# Side-chain variation in a minibinder against ubiquitin-conjugating enzyme E2Q-like protein 1

The target was ubiquitin-conjugating enzyme E2Q-like protein 1 from an amniote, possibly represented by a single domain. Its site comprised the N-terminal segment, one face of a helix, and a strand with its adjoining loop. All structures and outcomes described here were computed, and none was verified experimentally.

Target sequence: MATLLRKIGLIRLHNRDTEDPKHHHHHHHHRRGSLQQGSSRSGSALVSTSLVPASRQAHCTQVRTRRLMKELQDIARLSDRFISVELVDESLFDWNVKLHQVDKDSVLWQDMKETNTEYILLNLTFPDNFPFAPPFMRVLSPRLENGYVLDGGAICMELLTPRGWSSAYTVEAVMRQFAASLVKGQGRICRKAGKSKKSFSRKEAEATFKSLVKTHEKYGWVTPPVSDG

Starting minibinder, 88 residues: GMEEVIERIEEFADYFRELLRKKGYSEETIDEVLIRWGRKSLDLIKRHKAKYGEVAPPLILFVFKKKADEYERWVIEEAEKVKKELEQ

The predicted pose of the binder on its target:
């Protein structure tokens, strides 16, 4: 089995093994957690001295990457399969999220059953400074009426704005709030003849959301307040 | 870690070999397809390590789980291409 990868000469484990000289190994013993070296732990001294802009961008990306990988794994372990995630173009920062369940006593759930809609599909993209800023989130399909969802798929939820966002909110928590908000807002699947399941483009949804935020900052938010139920 | 990713690439290769044998492809065709699978997989590893660093292994495993059916289709299509190339 490993023979196939060695035969094509592309095994990466070999390359990693040969990069040890930044220091000594001489010791399997230094696996004690506090070791380093590395050195002494670790050759980390070289890395830790880097404060150039590129190094700061790498640290921000690492925070986002670590957080999203943990969330992705946590979502994959959900026993009720409330949501599932597919990556867009294999990008950890661009998710298509399937919402499989809403309140089963709701009219929206009945709409889903009557139209053979297995899930509500959303797209989430994560800015460079996530989780300290909210994801951009929009509905892709089906076409919805009411439920605090606008005709471009933009979502009127305060927690998705800089003012209402908290880094403690996970994607799962946001999706549970969205599902509840859809039902509380009397959300329905649009069944008008000639309507397509095609949503607006991302650019159109972003413009609609910005306009929504501006209006609500002037007159106050009419969506449910952020809540952890 | 990356060891699990390598194991999964090899598990796919074992499955694809048996699949292509059942479909009647020659061992020469199968061997070439599996070399292409290995290169495709190592390119995925290279790209993900460059972009995502330490989280690349679990992310690649997630991708493999989600794309397993796509890879099976790709392998069958690639086997047809290789068969025609070898006949020429």

Initially, binder helix 1 lay against the target's N-terminus, while helix 2 met the target loop bearing E90, L92 and F93. Helix 3 ran across target T65, R66, M69 and L72 to the strand at L87. Each step was made on, and compared with, the best design so far, termed the parent.

## Helix 3 and the target's helix and strand

The first step introduced F62W, and binding was predicted to improve. Binder F62 had rested against target L72 and L87; tryptophan kept both and reached V85. Binder K66 gained a hydrogen bond to the backbone of that valine, and Y52 one to the backbone of target E90, although binder E10 and V63 lost contacts. The larger side chain probably fitted this hydrophobic patch better than phenylalanine. The edit was carried forward.

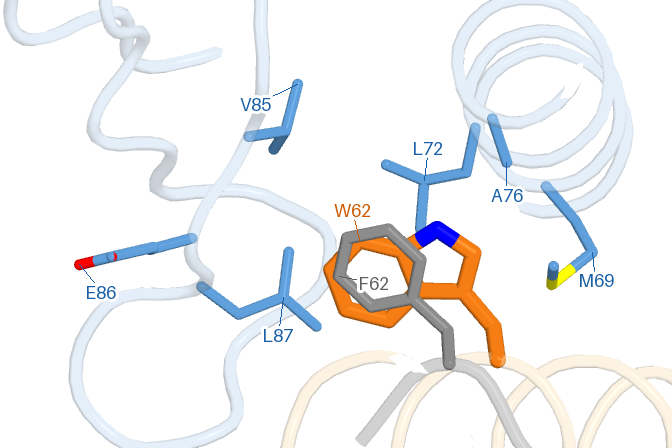
F62W near target L72, V85 and L87, with the old side chain gray, the new one orange and target residues blue. Each close-up shows one of several predicted models, with close polar atoms joined by dashes; some don't hold up in repeat predictions, and the text doesn't count them.

The next step paired A50H with P58A, and in silico affinity rose above the parent's. Binder position 50 had no lasting contact in either form, while A58 touched target M69 as proline had. The pose shifted, and binder E10 left target L5. Alanine may have suited helix 3 better, but the contacts did not explain the gain and neither edit was isolated. Both were kept.

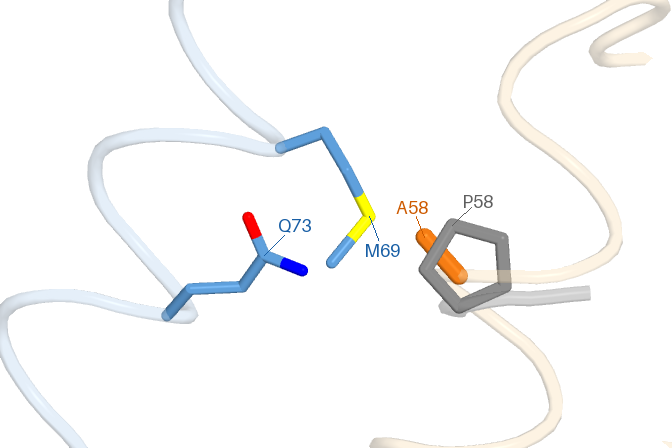
P58A beside target M69 and Q73.

## Around the target loop

When Y52V was modeled, the complex was greatly destabilized. The binder's tyrosine had lain against target L92 and F93 and hydrogen-bonded to the backbones of E90 and L92. Valine kept none of these contacts and met target Q62 in a different pose. A short side chain lacking both ring and hydroxyl presumably could not secure the loop. The parent was retained.

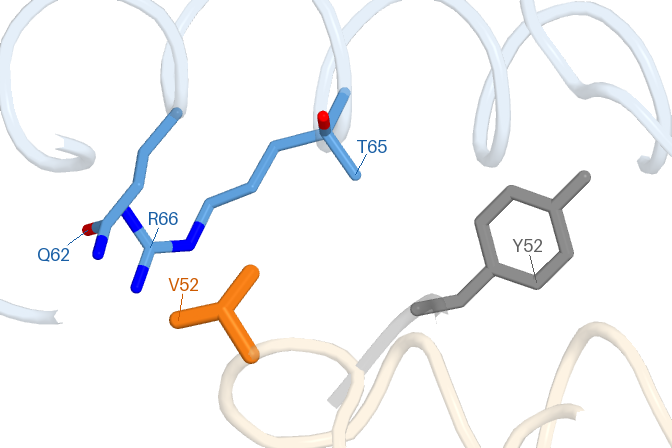
Y52V near target Q62, T65 and R66, with the old binder superimposed on the new pose.

V63I, if tested, was expected to come out level with the parent. Valine had made no steady contact there, whereas the longer isoleucine reached target L87 and E90. As the pose shifted, binder K51 met target F93, binder K67 formed a salt bridge with target E90, and the hydrogen bond to that glutamate's backbone passed from binder Y52 to H48. These additions brought no evident benefit, and the edit was set aside.

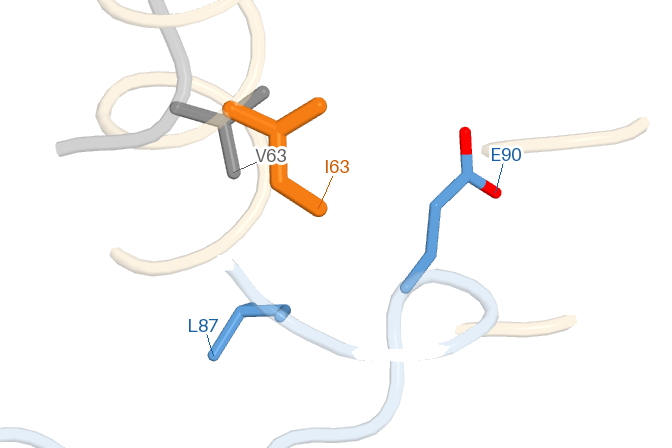
V63I beside target L87 and E90.

## The N-terminal segment and the hydrophobic patch

With I6F, H50A and V63I together, predicted binding improved. Binder I6 had lacked a steady partner, but F6 nestled against target M1 and L4. Binder I63 reached target L87, and position 50, again alanine, stayed out of contact. In the shifted pose, binder E10 met target L4, binder L44 met target E90, and binder H48 again replaced Y52 at the E90 backbone. Since V63I alone had been neutral, better nonpolar contact with the N-terminus was a plausible cause, though no single edit could be credited. This variant became the parent.

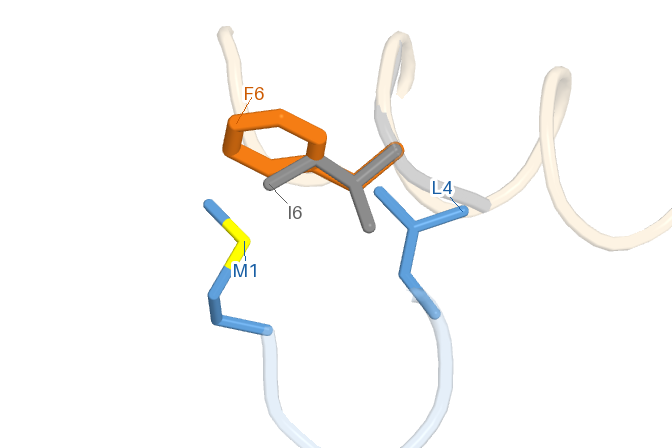
I6F near target M1 and L4, with the old binder overlaid on the new pose.

The computed affinity of the E27N, V55E and W62Y variant was on par with the parent's. Binder position 27 had no steady partner either way, and E55 kept valine's contacts with target T65, R66 and M69. Binder Y62 retained target L72 and L87 but lost V85. The pose shifted, separating binder F6 from target M1 and breaking the salt bridge from binder D14 to target K7. Tyrosine thus seemed an adequate aromatic substitute, unless the edits offset one another. None was kept.

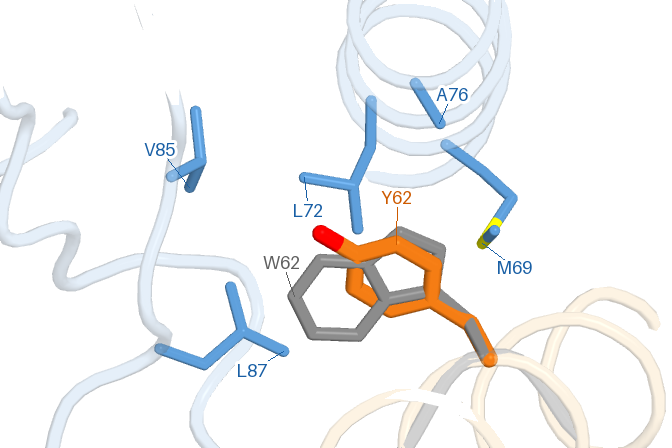
W62Y near target L72, V85 and L87, with the old binder overlaid on the new pose.

Modeling E10M, D14S and L44V together destabilized the complex. Binder E10 had touched target L4 and hydrogen-bonded to its backbone; methionine lay against target K7 and I8 instead. Binder S14 lost the salt bridge to K7, and the shorter V44 no longer reached target E90. The lost polar interactions may have outweighed the new contacts of the shifted pose, including binder E54 against target R66, but the effects could not be separated. The parent stood.

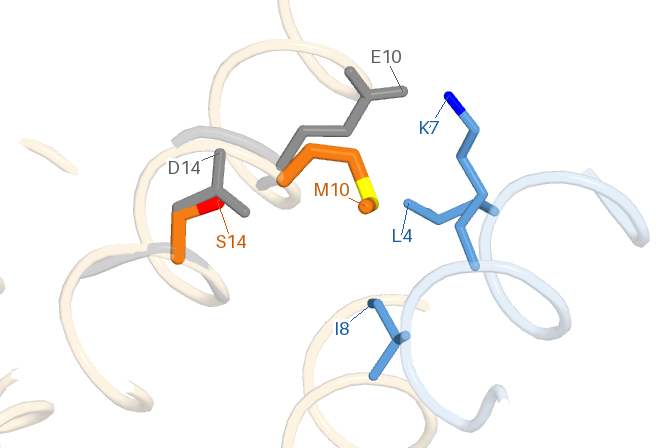
E10M and D14S near target L4, K7 and I8, with the old binder overlaid on the new pose.

A variant carrying E10I, E28H and R39Y was expected to fall far behind the parent if tested. Binder I10 gave up the hydrogen bond to target L4 and touched K7, while binder position 28 stayed out of contact. Binder R39 had only grazed target L10, whereas Y39 settled on M1. The pose moved, bringing binder A13 and L42 onto the N-terminal segment but costing binder F6 its M1 contact, D14 its salt bridge and L44 its contact with target E90. New hydrophobic contacts again seemed a poor exchange for polar ones, and the edits were dropped.

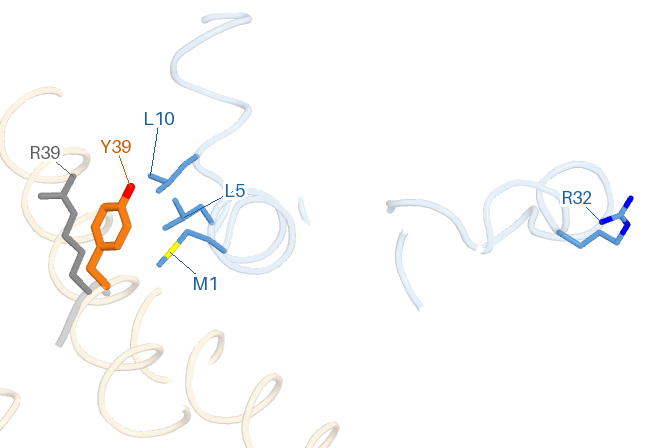
R39Y with target M1, L5, L10 and R32.

## Helices 2 and 3 at the target surface

In binding terms, Y52T was predicted to be severely impaired. Threonine still touched target T65 and L92, but lost F93 and the hydrogen bond to the L92 backbone. Binder K51 also left target F93, and helix 1 rearranged its contacts as the pose shifted. A hydroxyl alone was apparently insufficient: like valine, threonine lacked tyrosine's reach and broad ring. Binder Y52 was retained.

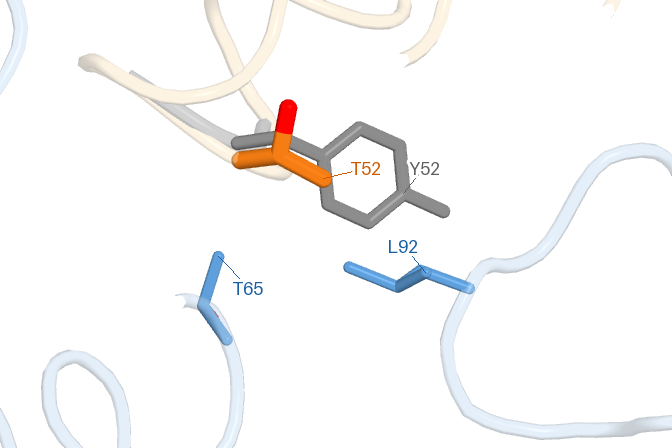
Y52T near target T65 and L92, with the old binder overlaid on the new pose.

For E32H, L59W and W62V together, in silico affinity declined sharply from the parent's. Binder L59 had contacted target M69 and L92, and binder W62 had covered target L72, V85 and L87, while binder E32 had no steady partner. The variant could not be placed reliably, so its contacts were unknown. Crowding at position 59 and a gap at 62 were both plausible, and the edits were discarded.

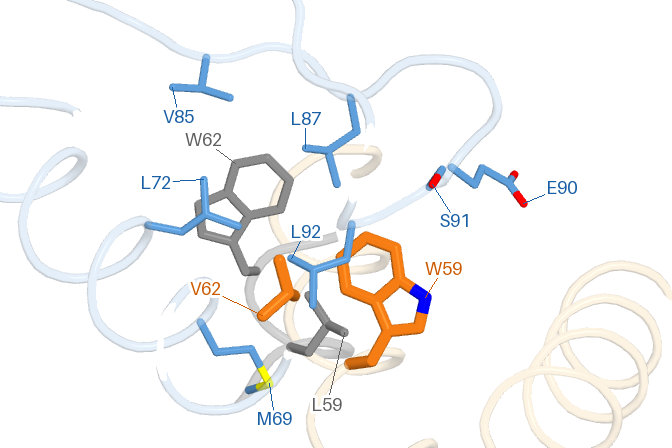
L59W and W62V among target M69, L72, V85, L87 and L92.

When E85T was modeled, the complex was essentially unaffected. Neither side chain at this position, near the binder's C-terminus in helix 3, held a contact with the target, which probably explained why removing the charge mattered little. The parent was unchanged.

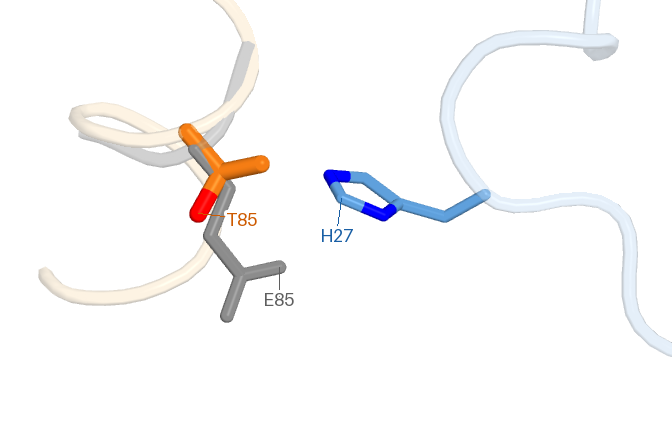
E85T with target H27, the old binder overlaid on the new pose.

If tested, the V55T and K66L variant was expected to trail the parent by a wide margin. Binder V55 had sat against target T65, R66 and M69, and binder K66 had hydrogen-bonded to the target V85 backbone. No dependable pose emerged. Leucine could not supply that side-chain bond, and threonine added polarity beside M69. The earlier tolerance of glutamate at position 55 cast some suspicion on K66L, without isolating it. Neither edit was kept.

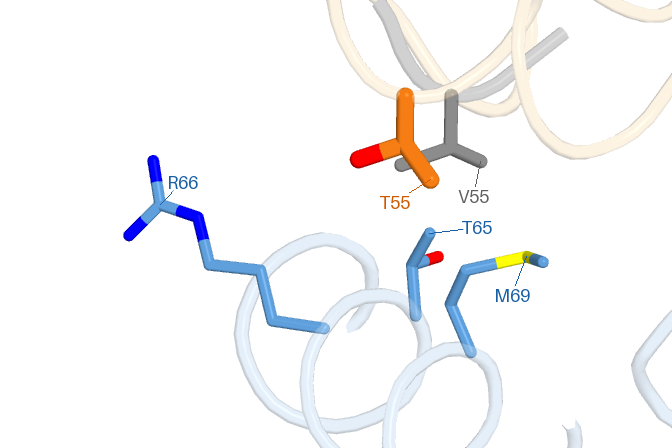
V55T beside target T65, R66 and M69.

Combining E28I, Y52I and A58F greatly impaired predicted binding. Binder E28 had been out of contact, Y52 had held the target loop, and A58 had touched target M69. The new pose was too uncertain to interpret. Isoleucine probably shared the shortcomings of valine and threonine at position 52, although phenylalanine might also have crowded M69. The parent was retained.

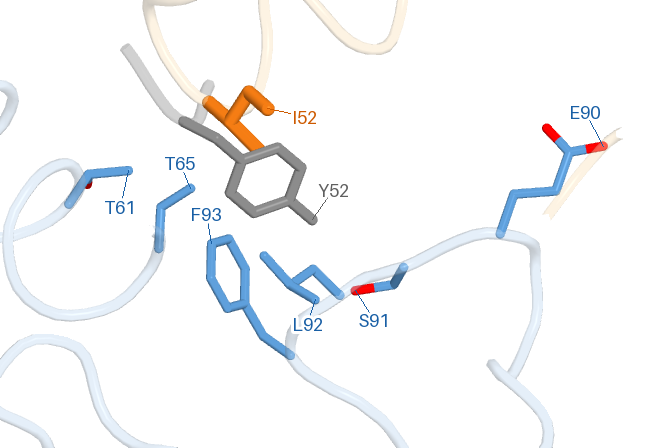
Y52I among target T65, E90, L92 and F93.

## The start of helix 2 and the face of helix 1

The E28Y variant's in silico affinity roughly matched the parent's. Although the pose shifted, neither glutamate nor tyrosine engaged the target steadily from this part of binder helix 2. An aromatic ring without a partner seemed to add nothing, and it was not adopted.

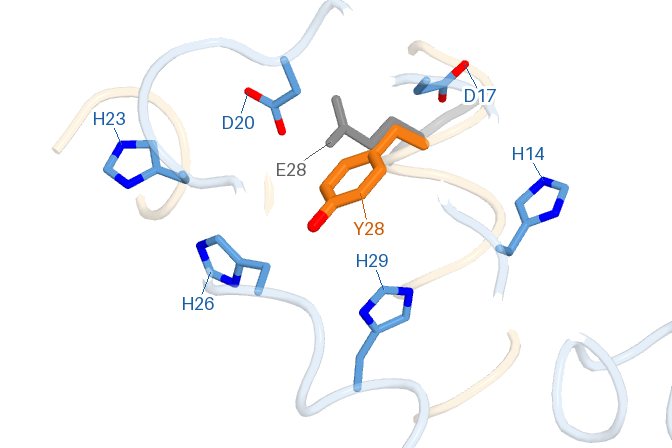
E28Y with target H14, D17, D20 and H23, the old binder overlaid on the new pose.

Modeling F6L left the complex about as stable as before. Binder F6 had contacted target M1 and L4, whereas leucine met target L5. In the shifted pose, binder E10 gained a hydrogen bond to the L5 backbone and binder D14 lost its salt bridge to target K7. The N-terminal segment appeared to accommodate either hydrophobic side chain, and F6 was kept.

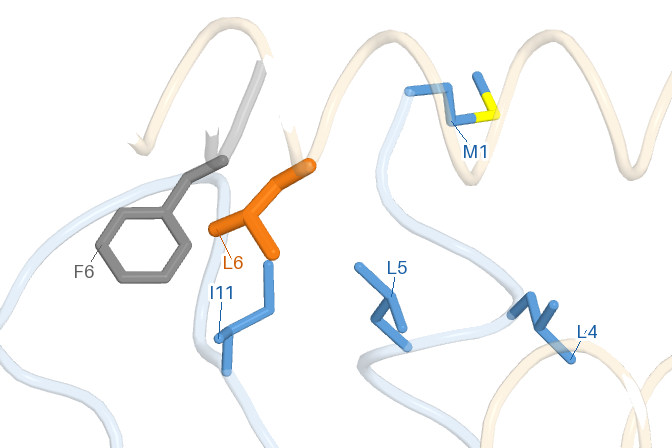
F6L near target M1, L4, L5 and I11.

## The interface as a whole

The best design overall came from the fifth step and differed from the start by I6F, P58A, F62W and V63I. Its predicted binding was far better than the start's, and its interface was modeled with confidence.

Final sequence: GMEEVFERIEEFADYFRELLRKKGYSEETIDEVLIRWGRKSLDLIKRHKAKYGEVAPALILWIFKKKADEYERWVIEEAEKVKKELEQ

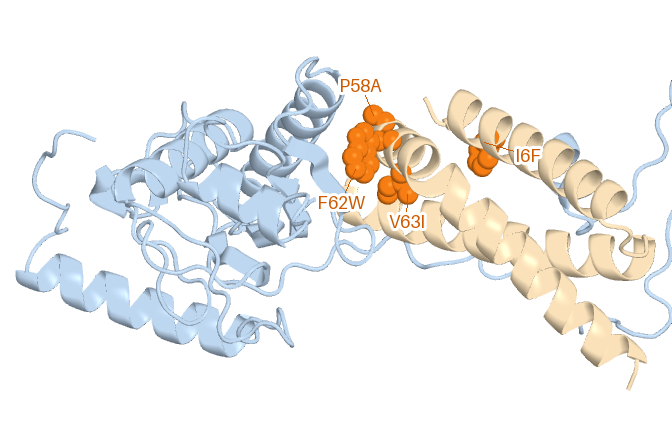
The final complex, with the target pale blue, the binder pale orange and side chains differing from the start as orange spheres.

The predictions most clearly favored tyrosine at binder position 52, spanning target T65, L92 and F93 and bonding to the loop backbone. They also favored a large aromatic residue at 62 against target L72 and L87, where tryptophan surpassed phenylalanine. Nearby, binder V55, A58 and L59 covered target M69, binder K66 bonded to the target strand, and binder R47 and K67 paired with target E90, though their separate contributions were not established. Against the N-terminal segment, the preferred arrangement was phenylalanine or leucine at binder position 6, with acidic residues at 10 and 14.

The chief thing to avoid was a short, branched side chain at binder position 52. On the weaker evidence of combined edits, the predictions also disfavored hydrophobic replacements for binder E10 or K66, shortening D14 and L44, bulky rings at 58 or 59, and a small residue at 62. Single edits outside the interface, at binder positions 28 and 85, offered no predicted gain.